The site on this glutathione S-transferase posed a mixed chemical problem. Formed mostly by loops, with some helical residues, it set acidic side chains among prolines and other nonpolar groups. A binder had to cover the nonpolar surface without leaving nearby carboxylates and backbone groups stripped of water and short of partners.

The target sequence was: MLKLHGFSSSNYYNVPKLALLEKGLPFEEVVSYTGVGPKYRPEYLQKSPLGKVPCVETPEGFISESRAIFEYIERAHPEPSLLPDTPFGVAKVQEFSQFIELYFELVARRLIPNLLSGRQADPAVLKEVESGLTKAAAALPTLSSFETFAYGDQFTLADIAAILNLPVVRDVGNRFFNKDPLAAVPGLSDYCARMEERPHVKTIRADAAADRPGFMAHLKELYGI

The starting binder, a nanobody (VHH), was: EVQLVESGGGVVQPGGSLRLSCAASGFTLSIYKMYWYRQAAGIERELIASITYTGIIYYVDSVKGRFTISRDNSENTMYLQMNSLRAEDTGLYYCATRIENGNYQVTVWGQGTLVTVSS

A model of the two together, with the target as the first chain:
């Protein structure tokens, strides 16, 4: 049985978690907040080199990185598949997923410490993040119409990436720029509403809500607040 | 025109073996994910095995260890080697693939080949 290390409030942790739920696979959750903040436990670094979550424990050892863990799950349990059947389809799903992670989440991530701590952000970082999110939002319609799923009529890694990362982008935008940077993306609002109706997405959100007291206690310890 | 034609079905005793073939035309089989489905009387088609274009293989639990999926790229043909056959393996066996049609995948089915396992 796989052991998934992390916490239910983490968008990165929830990538492999949603994949496991959608495939109907059993797994154990091992709560670990060591991937948040500047302080990392030495023994966890042997499992996850940068101290980040998620990390999965398999019979063969530990795997870090959400995308590597997804690949392991998909290859070990190929049905039901979370990738398209064709080389072109797989490439388009990977293209979309990487775009979300690199140009939305990683950009917004620069302000996550400020969001979580309540501390004032560097004006230069604010400017760079706002510009980056604006540019990415303008480009996103080139990759998907969001008419059914992110890619075609199949739930895939592309949807997992969108479902779990775009709310972070909205939170950052609303908190620091007083606007939803995704508001004008055609079809996205209706798409997100449909995805939230999925049973396993509801489980992800419910578990995140249940995690809030433990996560808040961790943040108080981490930031001295 | 994209086509799949199954062959190799027949009547066999329990514990016996059969090898099914799925000949493909109109596309290169080795760069597509390929499926074997089984349909028993009065039941919906059941996915029993698949092979991706990178060679990742899936078997449903009921056939794992008894069935082997493979392909021969030079013959543009997929196979299902069925060993240790049981009465519950009786049914119509289909091969399938999905091809791109705009933003959708369209399933292409073969006609099916009948396997009867009788005592």
């Amino acid at each position: 049985m796989l052991k998934l290390h992390g916490f239910s409030s983490s968008n990165y942790y929830n990538v492999p978690k949603l994949a496991l739920l959608e495939k109907g696979l059993p797994f154990e959750e091992v709560v670990s907040y060591t991937g948040v903040g500047p302080k990392y436990r030495p023994e966890y670094l042997q499992k996850s080199p940068l101290g980040k979550v998620p990390c999965v424990e398999t019979p063969e050892g530990f795997i870090s990185e959400s995308r590597a863990i997804f690949e392991y799950i998909e290859r070990a349990h190929p049905e039901p598949s979370l990738l398209p059947d064709t080389p072109f389809g797989v490439a388009k799903v990977q293209e979309f997923s990487q775009f979300i992670e690199l140009y939305f989440e990683l950009v917004a991530r620069r302000l996550i410490p400020n969001l979580l701590s309540g501390r004032q952000a560097d004006p230069a970082v604010l400017k760079e993040v706002e510009s980056g999110l604006t540019k990415a939002a303008a480009a996103l319609p080139t990759l998907s119409s969001f008419e059914t799923f992110a890619y075609g009529d199949q739930f895939t890694l592309a949807d997992i990436a969108a479902i779990l990362n775009l709310p972070v982008v909205r939170d950052v935008g609303n908190r620091f720029f007083n606007k939803d940077p995704l508001a004008a993306v055609p079809g996205l609002s209706d798409y997100c509403a449909r995805m939230e109706e999925r049973p396993h997405v509801k489980t992800i959100r419910a578990d995140a809500a249940a995690d809030r007291p433990g996560f808040m206690a961790h943040l108080k310890e981490l930031y001295g607040i | 025109e994209v086509q799949l034609v199954e062959s190799g079905g027949g009547v066999v005793q329990p514990g016996g073996s059969l090898r099914l073939s799925c000949a493909a035309s109109g596309f290169t089989l080795s760069i597509y994910k390929m499926y074997w489905y089984r349909q028993a009387a009065g039941i919906e088609r059941e996915l029993i095995a698949s092979i991706t274009y990178t060679g990742i293989i899936y078997y449903v639990d009921s056939v794992k260890g008894r069935f082997t999926i493979s392909r021969d790229n030079s013959e543009n043909t997929m196979y299902l080697q069925m060993n240790s056959l049981r009465a519950e393996d009786t049914g119509l066996y289909y091969c399938a693939t999905r091809i791109e049609n705009g933003n959708y995948q369209v399933t292409v089915w073969g006609q099916g080949t009948l396997v009867t396992v009788s005592s």

Residues were numbered sequentially along each chain, not by an antibody scheme. All structures and rankings came from computation, and none was checked by experiment. Each candidate carried mutations in the binder and was compared with its parent, the best design up to that point.

The first candidate, R98K in CDR3, ranked lower than the starting design. R98 had rested against the target's D85 and formed a salt bridge with it, whereas the lysine variant could not be placed on the target with confidence. Because lysine kept the positive charge, the result suggested that arginine's reach or its flat guanidinium group also mattered.

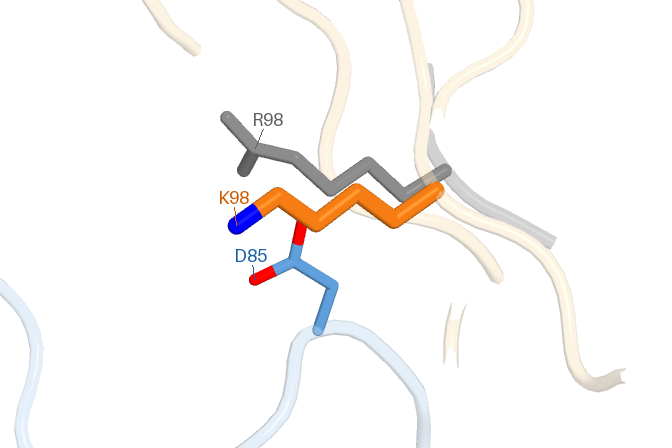
R98K beside target D85, with the old side chain in gray, the new one in orange and target residues in blue. Only one of the repeated predictions is pictured each time, with dashes for its possible hydrogen bonds; the discussion ignores those that don't recur across predictions.

E100D, also in CDR3, ranked lower as well. The parent's glutamate lay against target T86 and hydrogen-bonded to both T86 and Y151. The candidate gave no reliable pose to inspect, but aspartate is shorter by a methylene and may have been unable to reach these hydroxyl groups.

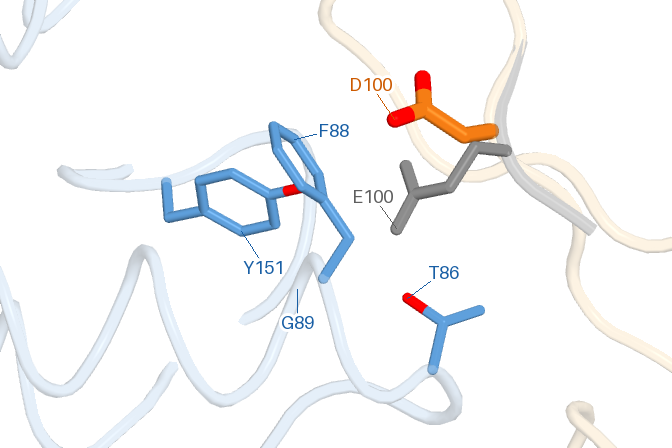
E100D with target T86, F88, G89 and Y151.

A candidate combining I31L and Y32H in CDR1 with Y58W in CDR2 ranked far higher and became the parent. Its contacts changed little. I31 had grazed target P87, and L31 grazed D85, T86 and P87, while H32 sat against T86 as the tyrosine had. W58 covered the same target residues as Y58, namely P78 and E79. A larger aromatic face could plausibly fit better over a proline ring, but this comparison could not assign the gain to any one mutation.

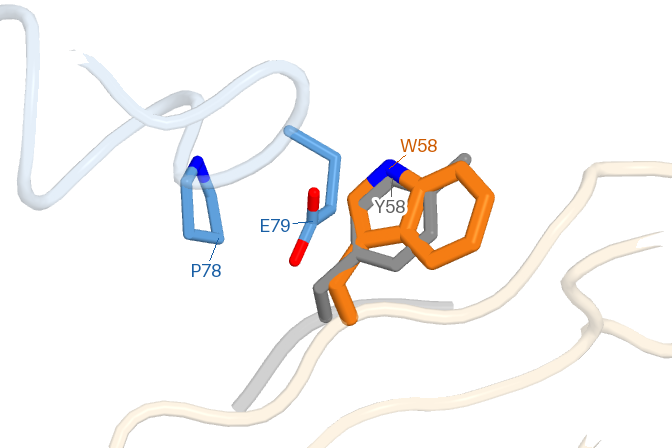
Y58W with target P78 and E79.

The reversion W58Y, made alone, lowered the ranking. In this background the tyrosine met target E79 but lost the contact that tryptophan made with P78. This isolated a contribution from W58, probably through better coverage of the proline, while leaving open what L31 and H32 added. Tryptophan was retained.

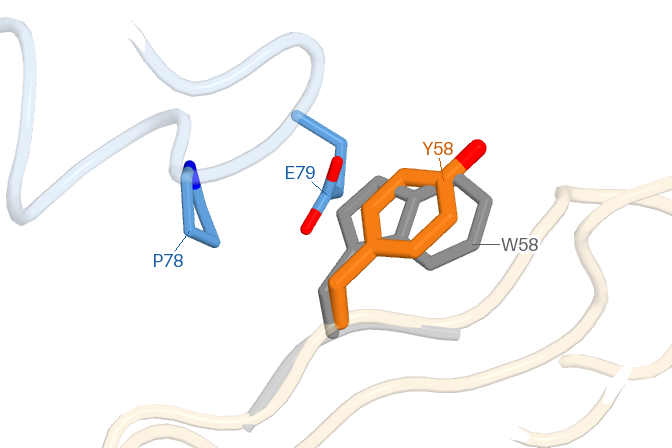
W58Y with target P78 and E79.

Together, L31K in CDR1, Y53I in CDR2 and N103S in CDR3 ranked far lower. Y53 had spread across target D85, T86, P87 and V90, but neither I53 nor K31 held a stable contact, and position 103 merely exchanged a faint touch on G152 for one on Y151. The binder also shifted. Its R98, Y104 and T107 gained contacts with target Q154, Y151 and D153, respectively, while H32 left T86, I56 left R75, and K33 lost its backbone hydrogen bond to D85. Removal of the Y53 ring was a likely cause, although the mutations were not separated.

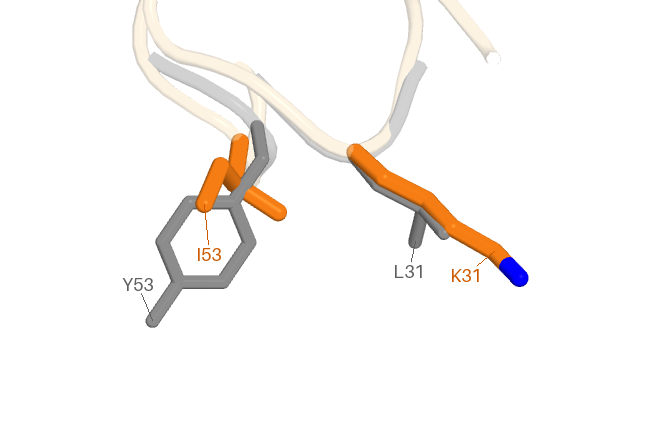
Y53I and L31K, with the old binder laid onto the new pose and no target residue near enough to draw.

Y53D by itself also fell far below the parent, and no dependable binding geometry emerged. The mutation replaced the broad ring over target D85, T86, P87 and V90 with a small carboxylate. Lost nonpolar coverage and repulsion from D85 could both have contributed.

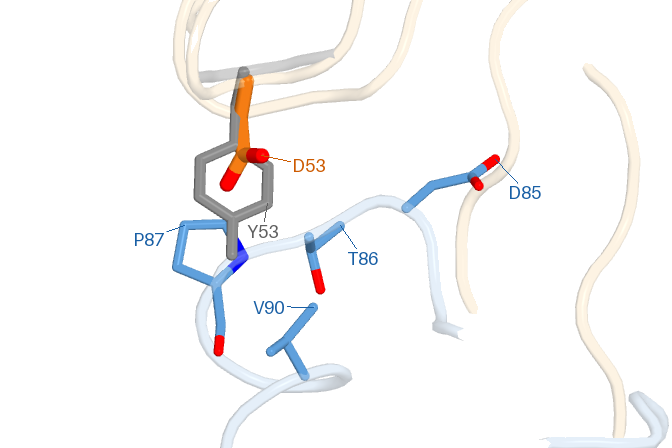
Y53D laid onto the earlier design's pose, with target D85, T86, P87 and V90.

With Y104R in CDR3, the ranking was essentially unchanged, and the parent was kept. Tyrosine had hydrogen-bonded to target E147 and lain against G152 and D153, whereas arginine formed a salt bridge with D153. The new charge pair appeared to compensate roughly for the contacts given up.

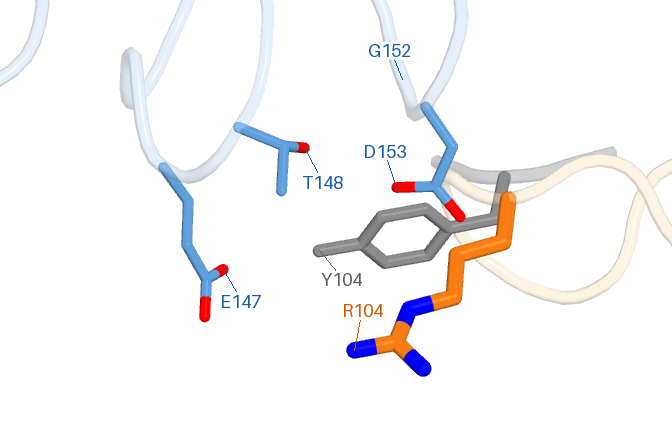
Y104R with target E147, T148, G152 and D153.

The R98N candidate ranked lower. In this parent, R98 leaned on target D85 without the salt bridge seen at the start. Asparagine preserved that contact and added a hydrogen bond to D85, so the contacts did not explain the decline. Considered alongside R98K, it suggested that arginine's combination of size, shape and charge suited this position.

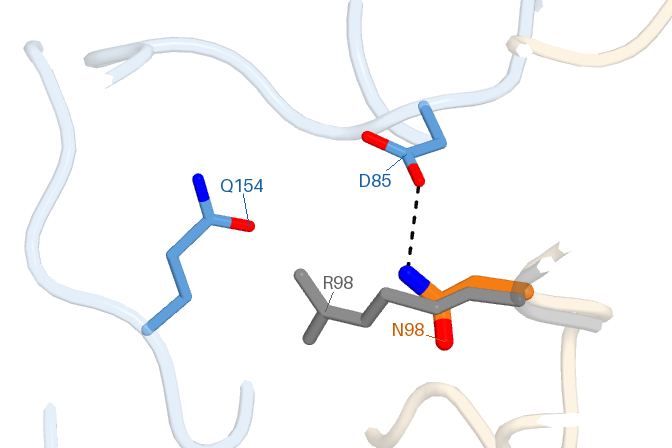
R98N with target D85 and Q154.

Q105E in CDR3 raised the ranking and was carried forward. Glutamine had contacted target P84 and hydrogen-bonded to Q154 and the D85 backbone. Glutamate gave up Q154, but settled against P84 and D85 and hydrogen-bonded to the backbone of D85 and T86, as well as to the T86 side chain. Elsewhere, the binder's Y104 lost contact with target D153. A carboxylate is a good acceptor for backbone amides and hydroxyls, and these bonds apparently outweighed the cost of placing a negative charge near D85.

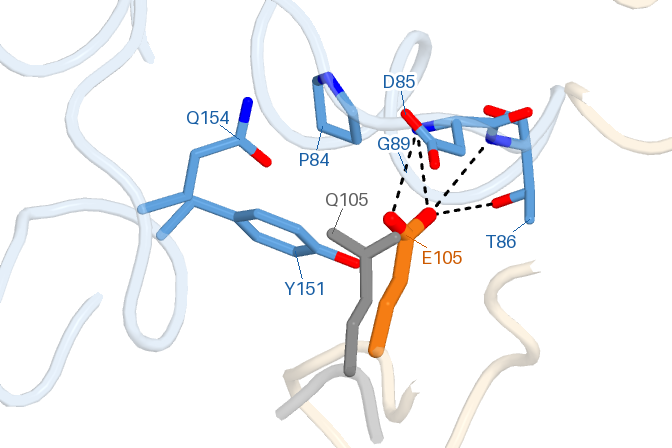
Q105E with target P84, D85, T86, G89, Y151 and Q154.

The combination of Y35R in CDR1, S50R in CDR2 and Y104V in CDR3 ranked far lower, and its placement on the target was uncertain. In the parent, Y35 rested on target D85 and hydrogen-bonded to it, S50 hydrogen-bonded to E79, and Y104 lay against G152. Although arginines at 35 and 50 complemented the acids in charge, they may have been too long for spaces already served by hydroxyl groups. No single mutation could be blamed.

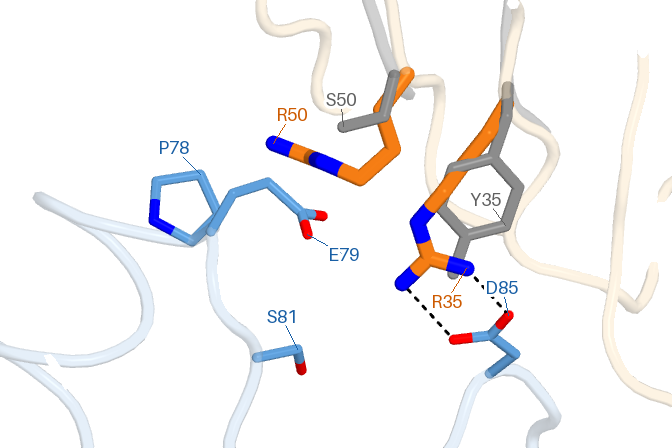
Y35R and S50R with target P78, E79, S81 and D85.

T107R in CDR3 ranked higher and became the new parent. Neither threonine nor arginine made a persistent contact with the target, so no direct interaction accounted for the gain. Longer-range attraction to the acidic site was one possibility.

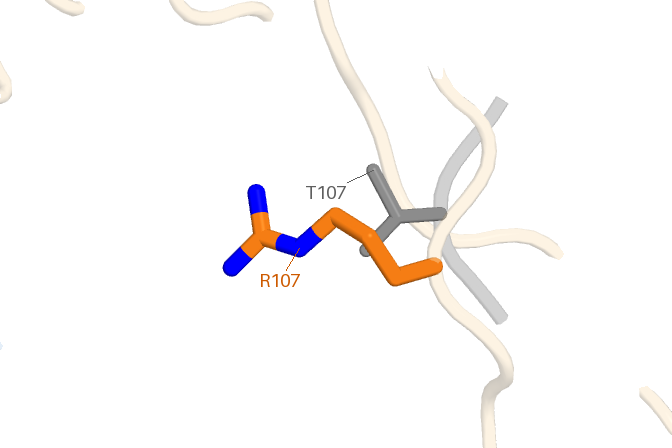
T107R, with no target residue near enough to draw.

A candidate carrying I56Y in CDR2 with T97S and N103T in CDR3 ranked below that parent. I56 had bridged target R75 and P78, whereas Y56 kept R75, added a hydrogen bond to it and lost P78. S97 lacked the marginal contact that T97 had made with target D85, and position 103 only brushed Y151 in either form. Reduced coverage of P78 would echo the W58Y result, but the accompanying mutations left that explanation tentative.

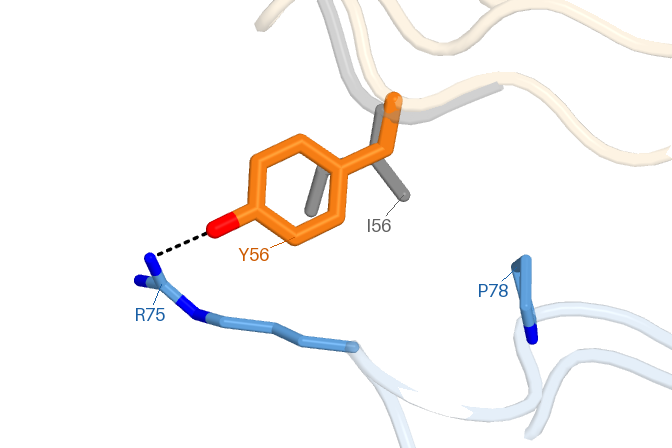
I56Y with target R75 and P78.

S50N in CDR2 sent the ranking far lower. Both serine and asparagine hydrogen-bonded to target E79, yet the binder's I56 lost its contact with R75. The larger amide may have crowded this part of the interface, although the visible change was modest for so large a decline.

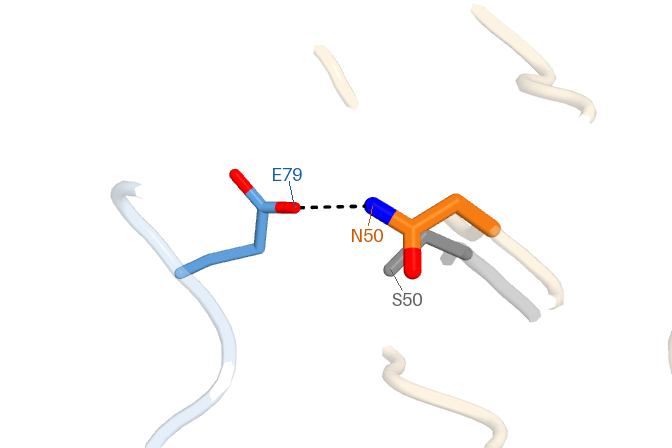
S50N with target E79.

Y104R, introduced into the parent that now carried E105 and R107, ranked higher and was adopted. Here tyrosine contacted only target G152, while arginine lay against G152 and D153 and formed a salt bridge with D153. When the same mutation had made no clear difference, tyrosine had also engaged E147 and D153. Arginine therefore seemed to have less to replace in this background.

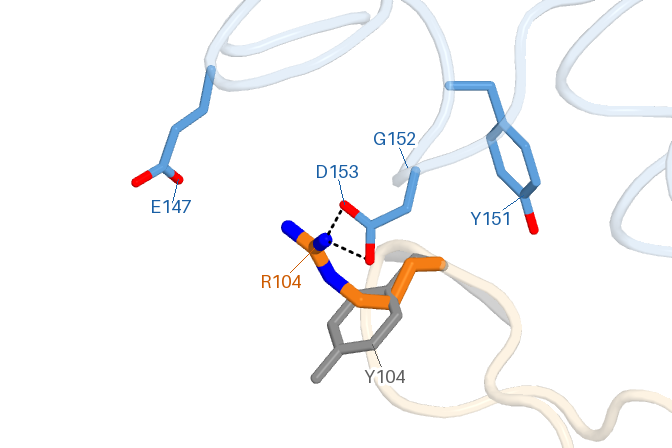
Y104R with target E147, Y151, G152 and D153.

This candidate was the best overall. It carried I31L, Y32H, Y58W, Y104R, Q105E and T107R, ranked far higher than the starting design and had a confidently predicted interface.

Its sequence was: EVQLVESGGGVVQPGGSLRLSCAASGFTLSLHKMYWYRQAAGIERELIASITYTGIIWYVDSVKGRFTISRDNSENTMYLQMNSLRAEDTGLYYCATRIENGNREVRVWGQGTLVTVSS

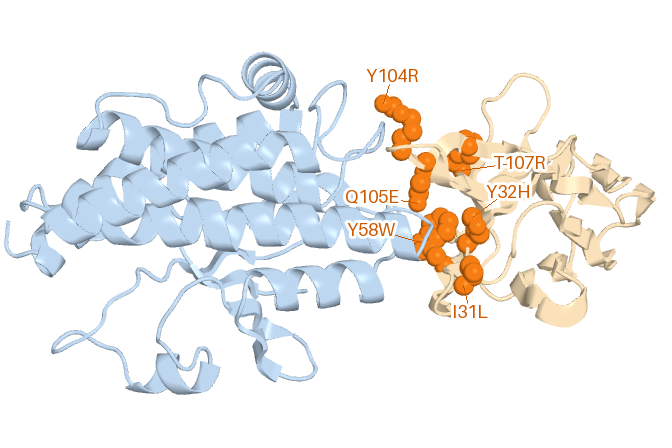
The final complex, with the target in pale blue, the binder in pale orange and side chains that differ from the start as orange spheres.

Overall, the predictions favored aromatic coverage of the target's prolines, surrounded by polar groups of suitable length. On the binder, this meant tyrosine at 53 over target P87 and V90, tryptophan at 58 over P78 and E79, and isoleucine at 56 beside R75 and P78. The binder's K33 formed a salt bridge with E79 and a backbone hydrogen bond with D85, although it was never varied, and the hydroxyls of Y35 and the small S50 served the same acids. In CDR3, the preferred residues were arginine at 98 against target D85, glutamates at 100 and 105 bonding to T86, and arginine at 107 despite its lack of a steady partner. Arginine at 104, paired with target D153, was favored only in the later background.

The predictions disfavored replacing the ring at 53 with aspartate, shrinking the ring at 58, shortening E100, enlarging S50, and exchanging R98 for lysine or asparagine. Charge alone was a poor guide on this acidic surface: an added glutamate that found hydrogen-bond donors ranked higher, whereas the candidate that included arginines at 35 and 50 ranked far lower.